# Reading the interface between a minibinder and a RibD domain protein

A tryptophan, set among alanines and a proline in a helical stretch, is the landmark of this binding site. It belongs to the target, a riboflavin biosynthesis RibD domain-containing protein from Myxococcota.

Target sequence, possibly a single domain: MGLLTFGLNVTLDGCIDHTQGIVDDELHDYWTQLMEQSGAMLFGRNTYELMEGAWPAVARDEKAPRAMREWAQKLEAKAKYVVSGSRSKFPWQNTIKVEGDLREAISALKVKTAKGVLVGAPKLATALEELGLIDEYRIVVHPIISGRGPTLFHGLSSARHLELLSTQRFKSGVQALHFRRKAG

Starting minibinder, 90 residues: HKLTKEEKEEIEYYEKIWEKKEAEFHKKYPNMFLHVTFHKGRYYIILMPLISFGAPESWDGYRVYKLDTTNPKEVLKILLEVIKEYEKEQ

This is the structural model for those sequences.
């Protein structure tokens, strides 16, 4: 059985404001390694639709920065599961619609994906967390106070307790935190 | 439709202008990625935070413009509009 891991960049104050983050090779390598190690990625519809409009083109674009092109190629090759209520057609390669009840479908996905599943959609992740499906958390904290934007996990029915597995301090002052759900 | 020599030269002319605008934008907004690209007969303009690069998901500031035109002069016009709108929001 593989693990479901939630990963996202956030500000120090827990906001999802990605226009102000610190971007460098260390950050890029961190996320790229995590995607490569994962057996599949899991998306909500809105995020998937943005990606499907851009990344197939970037994957084939010799004028795009090499790092961007290579990442787009890896993403295209990766199994991509999409949660969508109304959409039926997914022409981008290696895309699979998540069918049926969310709890049952994601539980089955974890069983069949030994290398694990990576999700970064905050709204979808909140639903998955409420269902108790997320096993691990990869939260990359940027040394910025945004004061605005949506916050992680707003509206949960109760607090969740986590165990710190590791930390990685980037030269930029960014902190990559790795937690798991505490049993019980 | 095969592109004529003249059509290819026009596209190349405007591509250099797009590249210059993309570079100017990145210099002004170093945390953003702005790029004109072409796939399956259609132009796209990508505007996204570079922090999203490699990340499993990011959606704030992430925009993809699917263009209905293949005229390179019109693509430039739209690119300039995208830049102008982003600047107004800052």
């Amino acid at each position: 059985m593989g693990l479901l891991t939630f990963g996202l960049n956030v500000t120090l104050d827990g906001c999802i404001d990605h226009t102000q983050g610190i971007v460098d090779d260390e950050l890029h390598d961190y996320w790229t390694q995590l995607m490569e190690q994962s057996g599949a990625m899991l998306f909500g519809r809105n995020t998937y639709e943005l990606m499907e409009g851009a990344w197939p083109a970037v994957a084939r674009d010799e004028k795009a920065p090499r790092a961007m092109r290579e990442w787009a190629q890896k993403l295209e090759a990766k199994a991509k599961y999409v949660v969508s209520g109304s959409r039926s057609k997914f022409p981008w390669q290696n895309t699979i619609k998540v069918e049926g009840d969310l709890r049952e479908a994601i539980s089955a996905l974890k069983v069949k994906t030994a290398k694990g599943v990576l999700v970064g959609a905050p709204k979808l992740a909140t639903a998955l967390e409420e269902l108790g499906l997320i096993d691990e958390y990869r939260i990359v904290v940027h040394p910025i106070i945004s004061g605005r934007g949506p916050t992680l996990f707003h509206g949960l029915s109760s607090a969740r307790h986590l165990e710190l597995l590791s930390t990685q301090r980037f030269k930029s002052g960014v902190q990559a935190l790795h937690f798991r759900r505490k049993a019980g | 439709h095969k592109l004529t020599k003249e059509e290819k030269e026009e596209i190349e002319y405007y591509e250099k202008i797009w590249e210059k605008k993309e570079a100017e934008f990145h210099k002004k907004y170093p945390n953003m990625f702005l790029h004109v690209t072409f796939h399956k007969g259609r132009y796209y303009i990508i505007l996204m935070p570079l922090i999203s690069f490699g990340a499993p998901e990011s959606w704030d500031g992430y925009r993809v413009y699917k263009l209905d035109t293949t005229n390179p002069k019109e693509v430039l016009k739209i690119l300039l509009e995208v830049i102008k709108e982003y600047e107004k929001e800052q």

All structures and outcomes here are computed, and only experiments could confirm them.

That tryptophan is target Trp55. The binder lays its strands over the surrounding helical surface, while a long binder loop reaches toward target Trp31, Leu118 and Gly120. Each mutant is compared with the parent, the best design so far.

## 1. Ser58 to Pro

Changing binder Ser58 to Pro is predicted to be harmless, with no clear gain. This loop serine has no stable partner, whereas proline meets target Thr47 and Met51. The added contacts alone bring no advantage, and the parent stays.

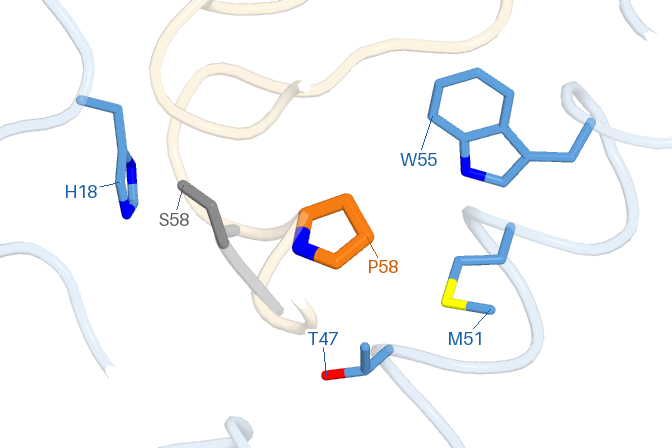
Binder Ser58 (gray) to Pro (orange), with target His18, Thr47, Met51 and Trp55 in blue. The close-ups each come from a single predicted structure, whose polar contacts are dashed; only those that persist from model to model count as bonds in the text.

## 2. Tyr62 to Phe

With binder Tyr62 changed to Phe, the modelled interface improves. The loop tyrosine touches target Leu50 and hydrogen-bonds to target Trp55. Phenylalanine gives up that bond, keeps the leucine contact and adds target Ala54, suggesting that this nonpolar patch prefers a ring without a hydroxyl. This mutant becomes the parent.

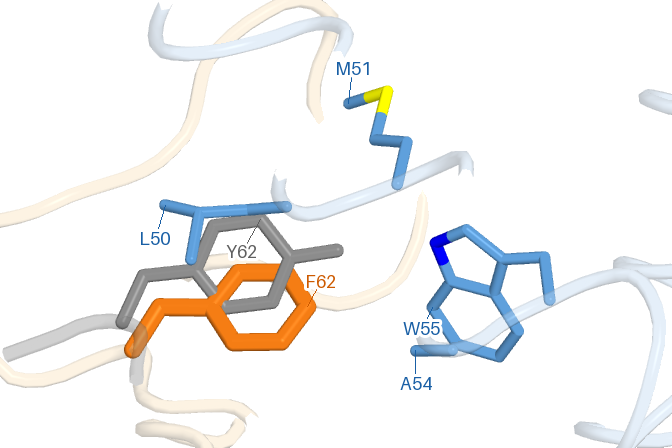
Binder Tyr62 to Phe, beside target Leu50, Met51, Ala54 and Trp55.

## 3. Phe33 to Tyr

Binder Phe33 to Tyr, in the first strand, ranks worse. Both rings rest against target Pro65 and Met68. Elsewhere, hydrogen bonds appear and some packing disappears, so the contacts offer no clear explanation.

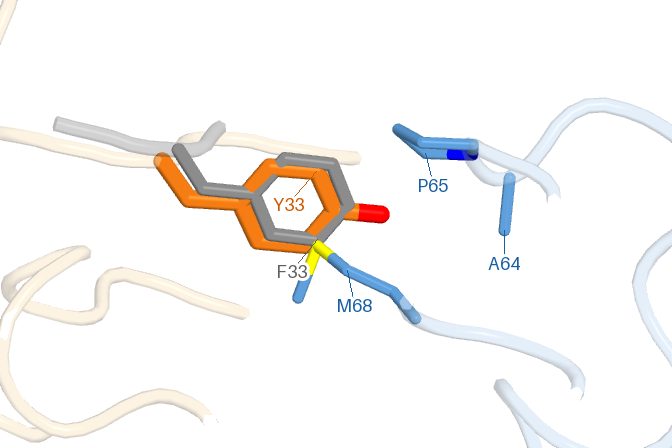
Binder Phe33 to Tyr, with target Ala64, Pro65 and Met68.

## 4. His39 to Val

Mutating binder His39 to Val is predicted to be harmful. From the first strand, histidine spans target Pro56, Ala57 and Arg60, while valine reaches only the alanine. The shorter side chain probably covers too little of this helix.

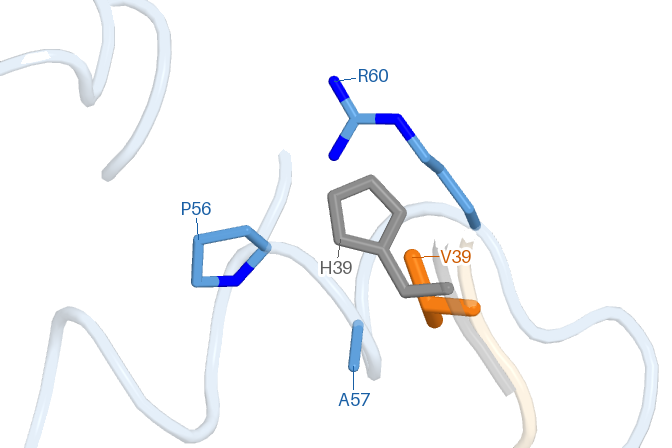
Binder His39 to Val, facing target Pro56, Ala57 and Arg60.

## 5. Leu50 to Gln

When binder Leu50 changes to Gln, the modelled interface deteriorates. Either loop residue touches target Val23, but the binder shifts, and its Phe53 leaves target His28 and Ala67. A polar amide may seat the loop less well against the nonpolar valine.

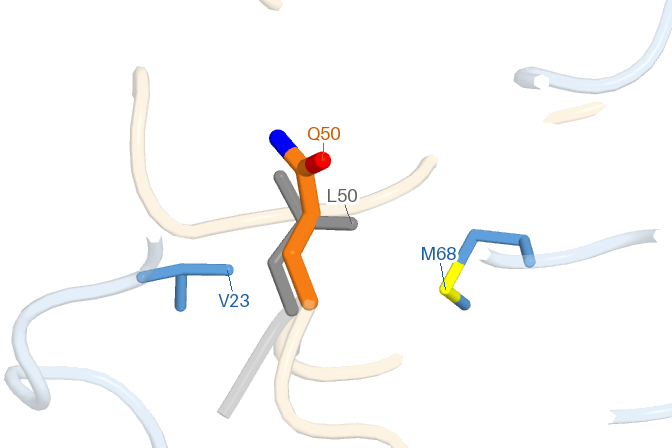
Binder Leu50 to Gln, near target Val23 and Met68.

## 6. Thr37 to Ile and Pro56 to Asn

Together, binder Thr37 to Ile and Pro56 to Asn rank far worse. In the first strand, isoleucine touches target Ala57 and Val58 but cannot make threonine's hydrogen bond to target Asp61. In the loop, proline nestles among target Gly7, Trp31, Leu118 and Gly120, whereas asparagine finds no lasting partner. The binder moves, and either loss could be responsible.

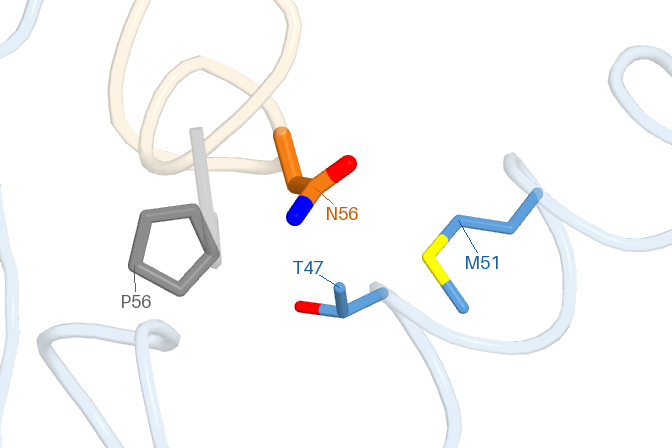
Binder Pro56 to Asn near target Thr47 and Met51, with the old binder overlaid on the new pose.

## 7. Thr37 to Trp

Binder Thr37 to Trp is predicted to be very harmful. Tryptophan still meets target Ala57, but the bond to target Asp61 is lost and the binder shifts, pulling its His39 off target Pro56 and Ala57. A small hydroxyl-bearing residue seems to fit here better than a bulky ring.

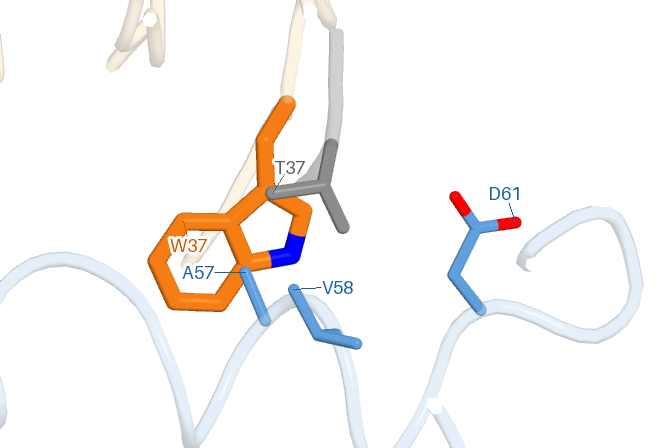
Binder Thr37 to Trp, with target Ala57, Val58 and Asp61.

## 8. Glu57 to Leu

The binder loop mutation Glu57 to Leu ranks worse. Glutamate lies against target Leu8 and Gly120, and leucine retains only the former. Its branched, nonpolar side chain may fit awkwardly, though so small a contact change leaves the cause uncertain.

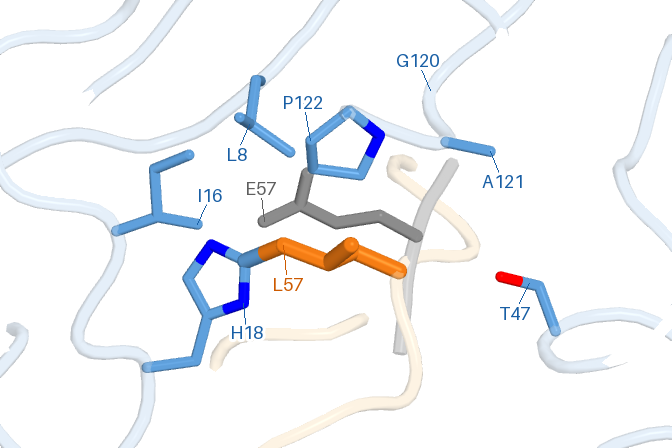
Binder Glu57 to Leu, amid target Leu8, Thr47, Gly120, Ala121 and Pro122.

## 9. Tyr44 to Leu and Ser58 to Pro

Combining binder Tyr44 to Leu with Ser58 to Pro is predicted to be helpful. In the second strand, tyrosine only grazes target Gly53, and leucine just brushes target Gly53 and Ala57. Proline settles against target Thr47, Leu50 and Met51, which serine hardly reaches, and may stiffen the loop.

Proline alone makes no clear difference in the starting design, and leucine is untested alone, so the credit goes to the pair. Both join Phe62 in the new parent.

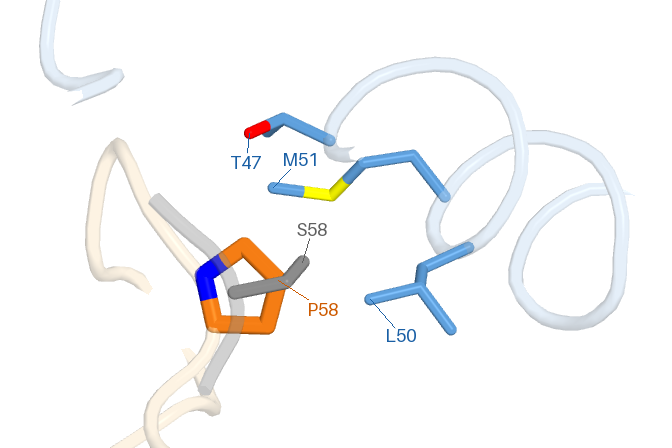
Binder Ser58 to Pro, beside target Thr47, Leu50 and Met51.

## 10. Glu57 to Arg and Asp60 to Met

With binder Glu57 to Arg and Asp60 to Met, the modelled interface deteriorates. In this parent, glutamate contacts target Leu8, Thr47, Gly120, Ala121 and Pro122 and hydrogen-bonds to the threonine. Arginine keeps only the bond. Further along the loop, methionine touches target His18, whereas aspartate touches target Asp17. Lost packing may matter, but the mutations' effects cannot be separated.

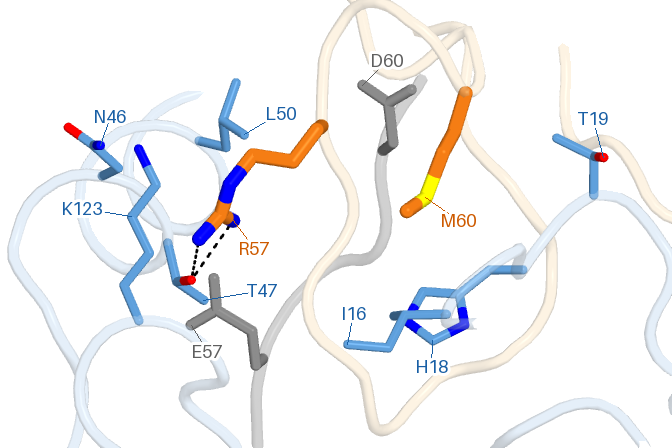
Binder Glu57 to Arg and Asp60 to Met near target His18, Thr47 and Lys123, with the old binder overlaid on the new pose.

## 11. Thr37 to Arg and Glu57 to Asp

The mutant carrying binder Thr37 to Arg and Glu57 to Asp ranks far worse. Arginine leans on target Asp61 but lacks threonine's hydrogen bond to it, bonding instead to the backbone of target Arg60. Aspartate, a carbon shorter than glutamate, holds none of its contacts. Either change could account for the drop.

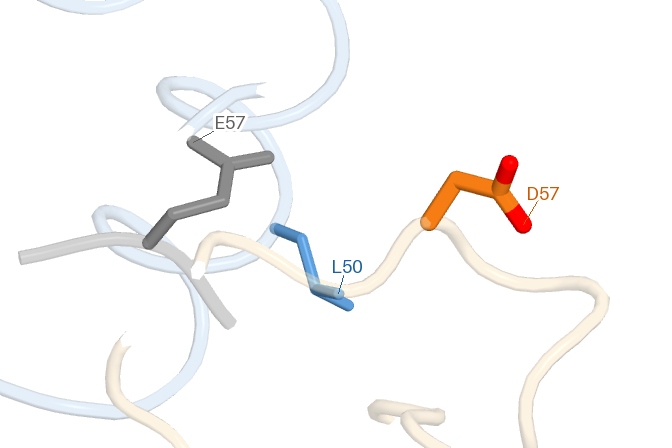
Binder Glu57 to Asp near target Leu50, with the old binder overlaid on the new pose.

## 12. Met48 to His and Pro56 to Gln

Pairing binder Met48 to His with Pro56 to Gln is predicted to be harmful. In the second strand, histidine keeps methionine's contact with target Trp55 and adds target Met68. Glutamine leaves proline's niche by target Trp31 and Leu118 and hydrogen-bonds to the backbone of target Gly120 and Ala121. The binder shifts, losing contacts with target His28, and the new bonds apparently do not compensate.

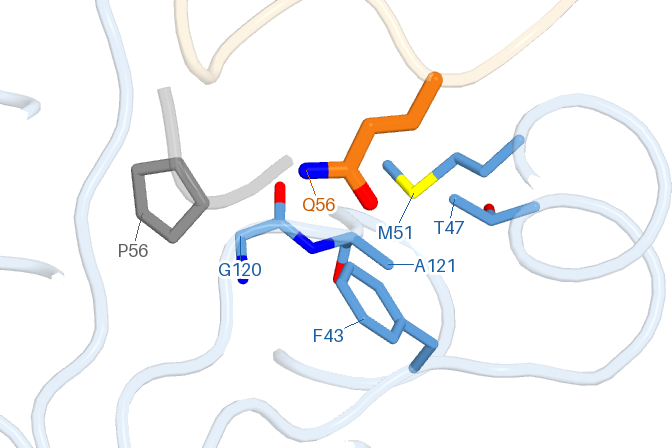
Binder Pro56 to Gln among target Phe43, Thr47, Met51, Gly120 and Ala121, with the old binder overlaid on the new pose.

## 13. Glu57 to Ala

Binder Glu57 to Ala ranks about the same, so the parent stays. Alanine touches only target Gly120, giving up the bond to target Thr47 and the wider packing. Glutamate's contacts therefore look dispensable, and leucine's earlier penalty may reflect poor fit more than lost interactions.

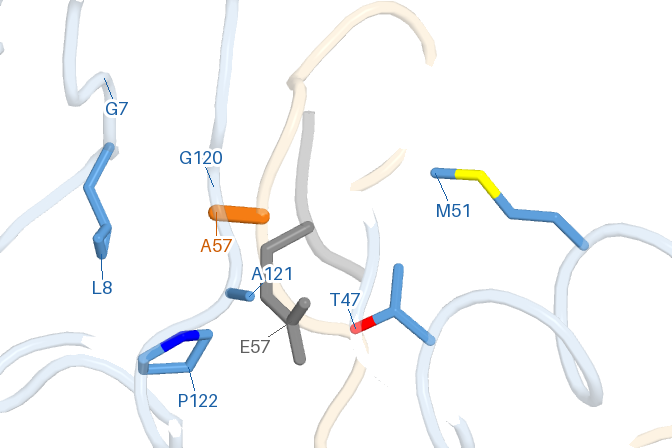
Binder Glu57 to Ala, with target Leu8, Thr47, Gly120, Ala121 and Pro122.

## 14. Ile46 to Lys

Changing binder Ile46 to Lys is predicted to be severely harmful. Isoleucine, in the second strand, sits against target Ala54. The mutant cannot be placed reliably on the target, so its contacts are unknown. The cost of burying a charge is a plausible cause.

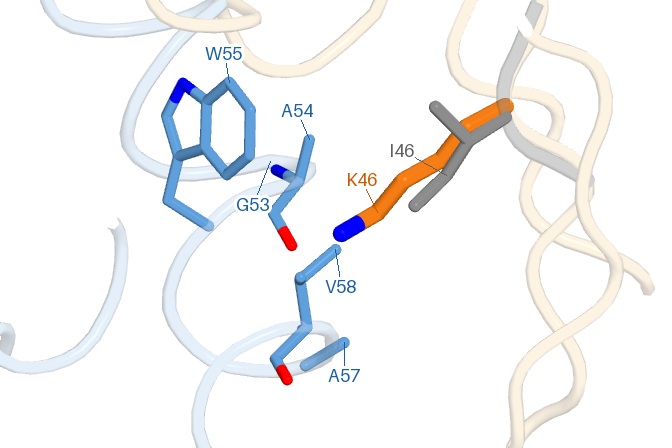
Binder Ile46 to Lys, overlaid on the parent's pose, with target Gly53, Ala54, Trp55, Ala57 and Val58.

## 15. Glu15 to Gln

Binder Glu15 to Gln leaves the ranking essentially unchanged. Glutamate, in the first helix, forms a salt bridge with target Lys63, while neutral glutamine simply touches it. This charge pair seems to add little, and the parent is retained.

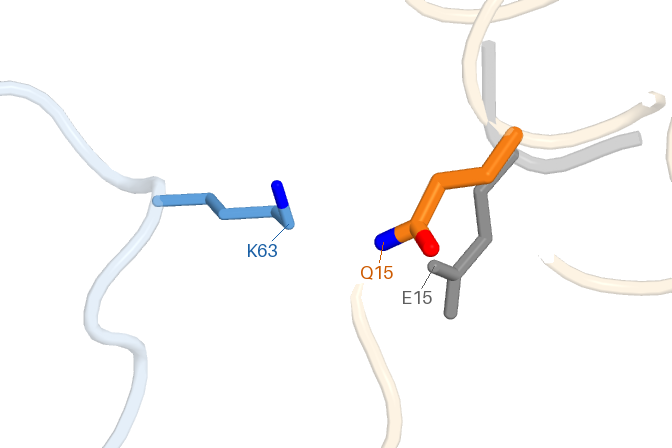
Binder Glu15 to Gln, beside target Lys63.

## 16. Ile46 to Arg

Binder Ile46 to Arg ranks far worse. Where isoleucine meets target Ala54, arginine yields no trustworthy arrangement of the complex. As with lysine, a long, positively charged side chain appears ill suited to this nonpolar surface.

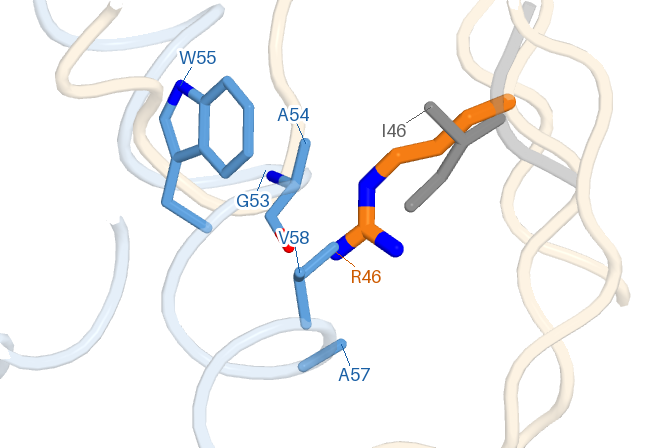
Binder Ile46 to Arg, overlaid on the parent's pose, with target Gly53, Ala54, Trp55, Ala57 and Val58.

## 17. Pro56 to Ala and Pro58 to Tyr

After binder Pro56 to Ala and Pro58 to Tyr, the modelled interface deteriorates. Alanine trades the niche by target Trp31 for target Thr47. Tyrosine leaves proline's helical patch for target Ile16, Pro122, Lys123 and Pro150, and the binder shifts. Removing both prolines may loosen the loop, though neither mutation is isolated.

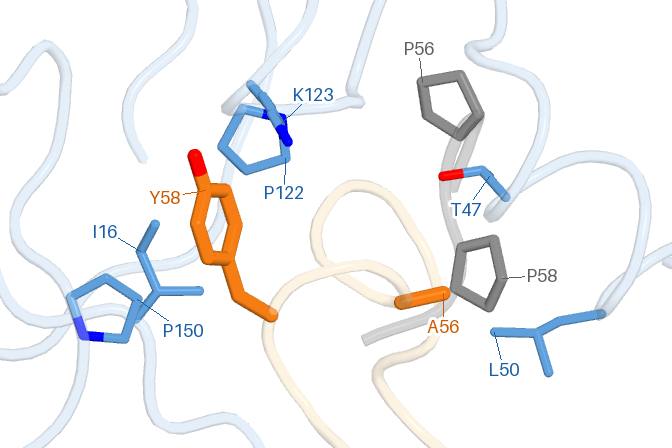
Binder Pro56 to Ala and Pro58 to Tyr near target Ile16, Thr47, Pro122, Lys123 and Pro150, with the old binder overlaid on the new pose.

## What this target wants from a binder

The best design is mutant 9, which carries Tyr44 to Leu, Ser58 to Pro and Tyr62 to Phe. It ranks far better than the start, and its interface is predicted with confidence.

Final sequence: HKLTKEEKEEIEYYEKIWEKKEAEFHKKYPNMFLHVTFHKGRYLIILMPLISFGAPEPWDGFRVYKLDTTNPKEVLKILLEVIKEYEKEQ

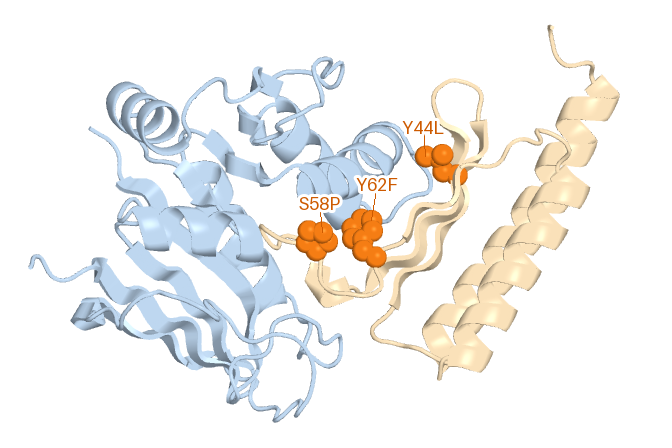
The final complex, with the target pale blue, the binder pale orange and the side chains that differ from the start as orange spheres.

Around target Trp55, the predictions favor nonpolar side chains: binder Ile46 against target Ala54, binder Phe62 against target Leu50 and Ala54, and binder Phe33 against target Pro65 and Met68. Both phenylalanines are preferred to tyrosine. Alongside them, the models favor the binder's small Thr37 bonding to target Asp61, and its His39 covering target Pro56 and Ala57.

In the binder loop, they favor a nonpolar Leu50 and, on evidence from paired mutations, a compact Pro56 beside target Trp31, as well as binder Pro58 together with Leu44 in the second strand. Binder Glu15 tolerates glutamine, and binder Glu57 tolerates alanine.

The predictions argue most strongly against positive charge at binder position 46 and tryptophan at 37, and also against valine at 39, glutamine at 50 and leucine at 57.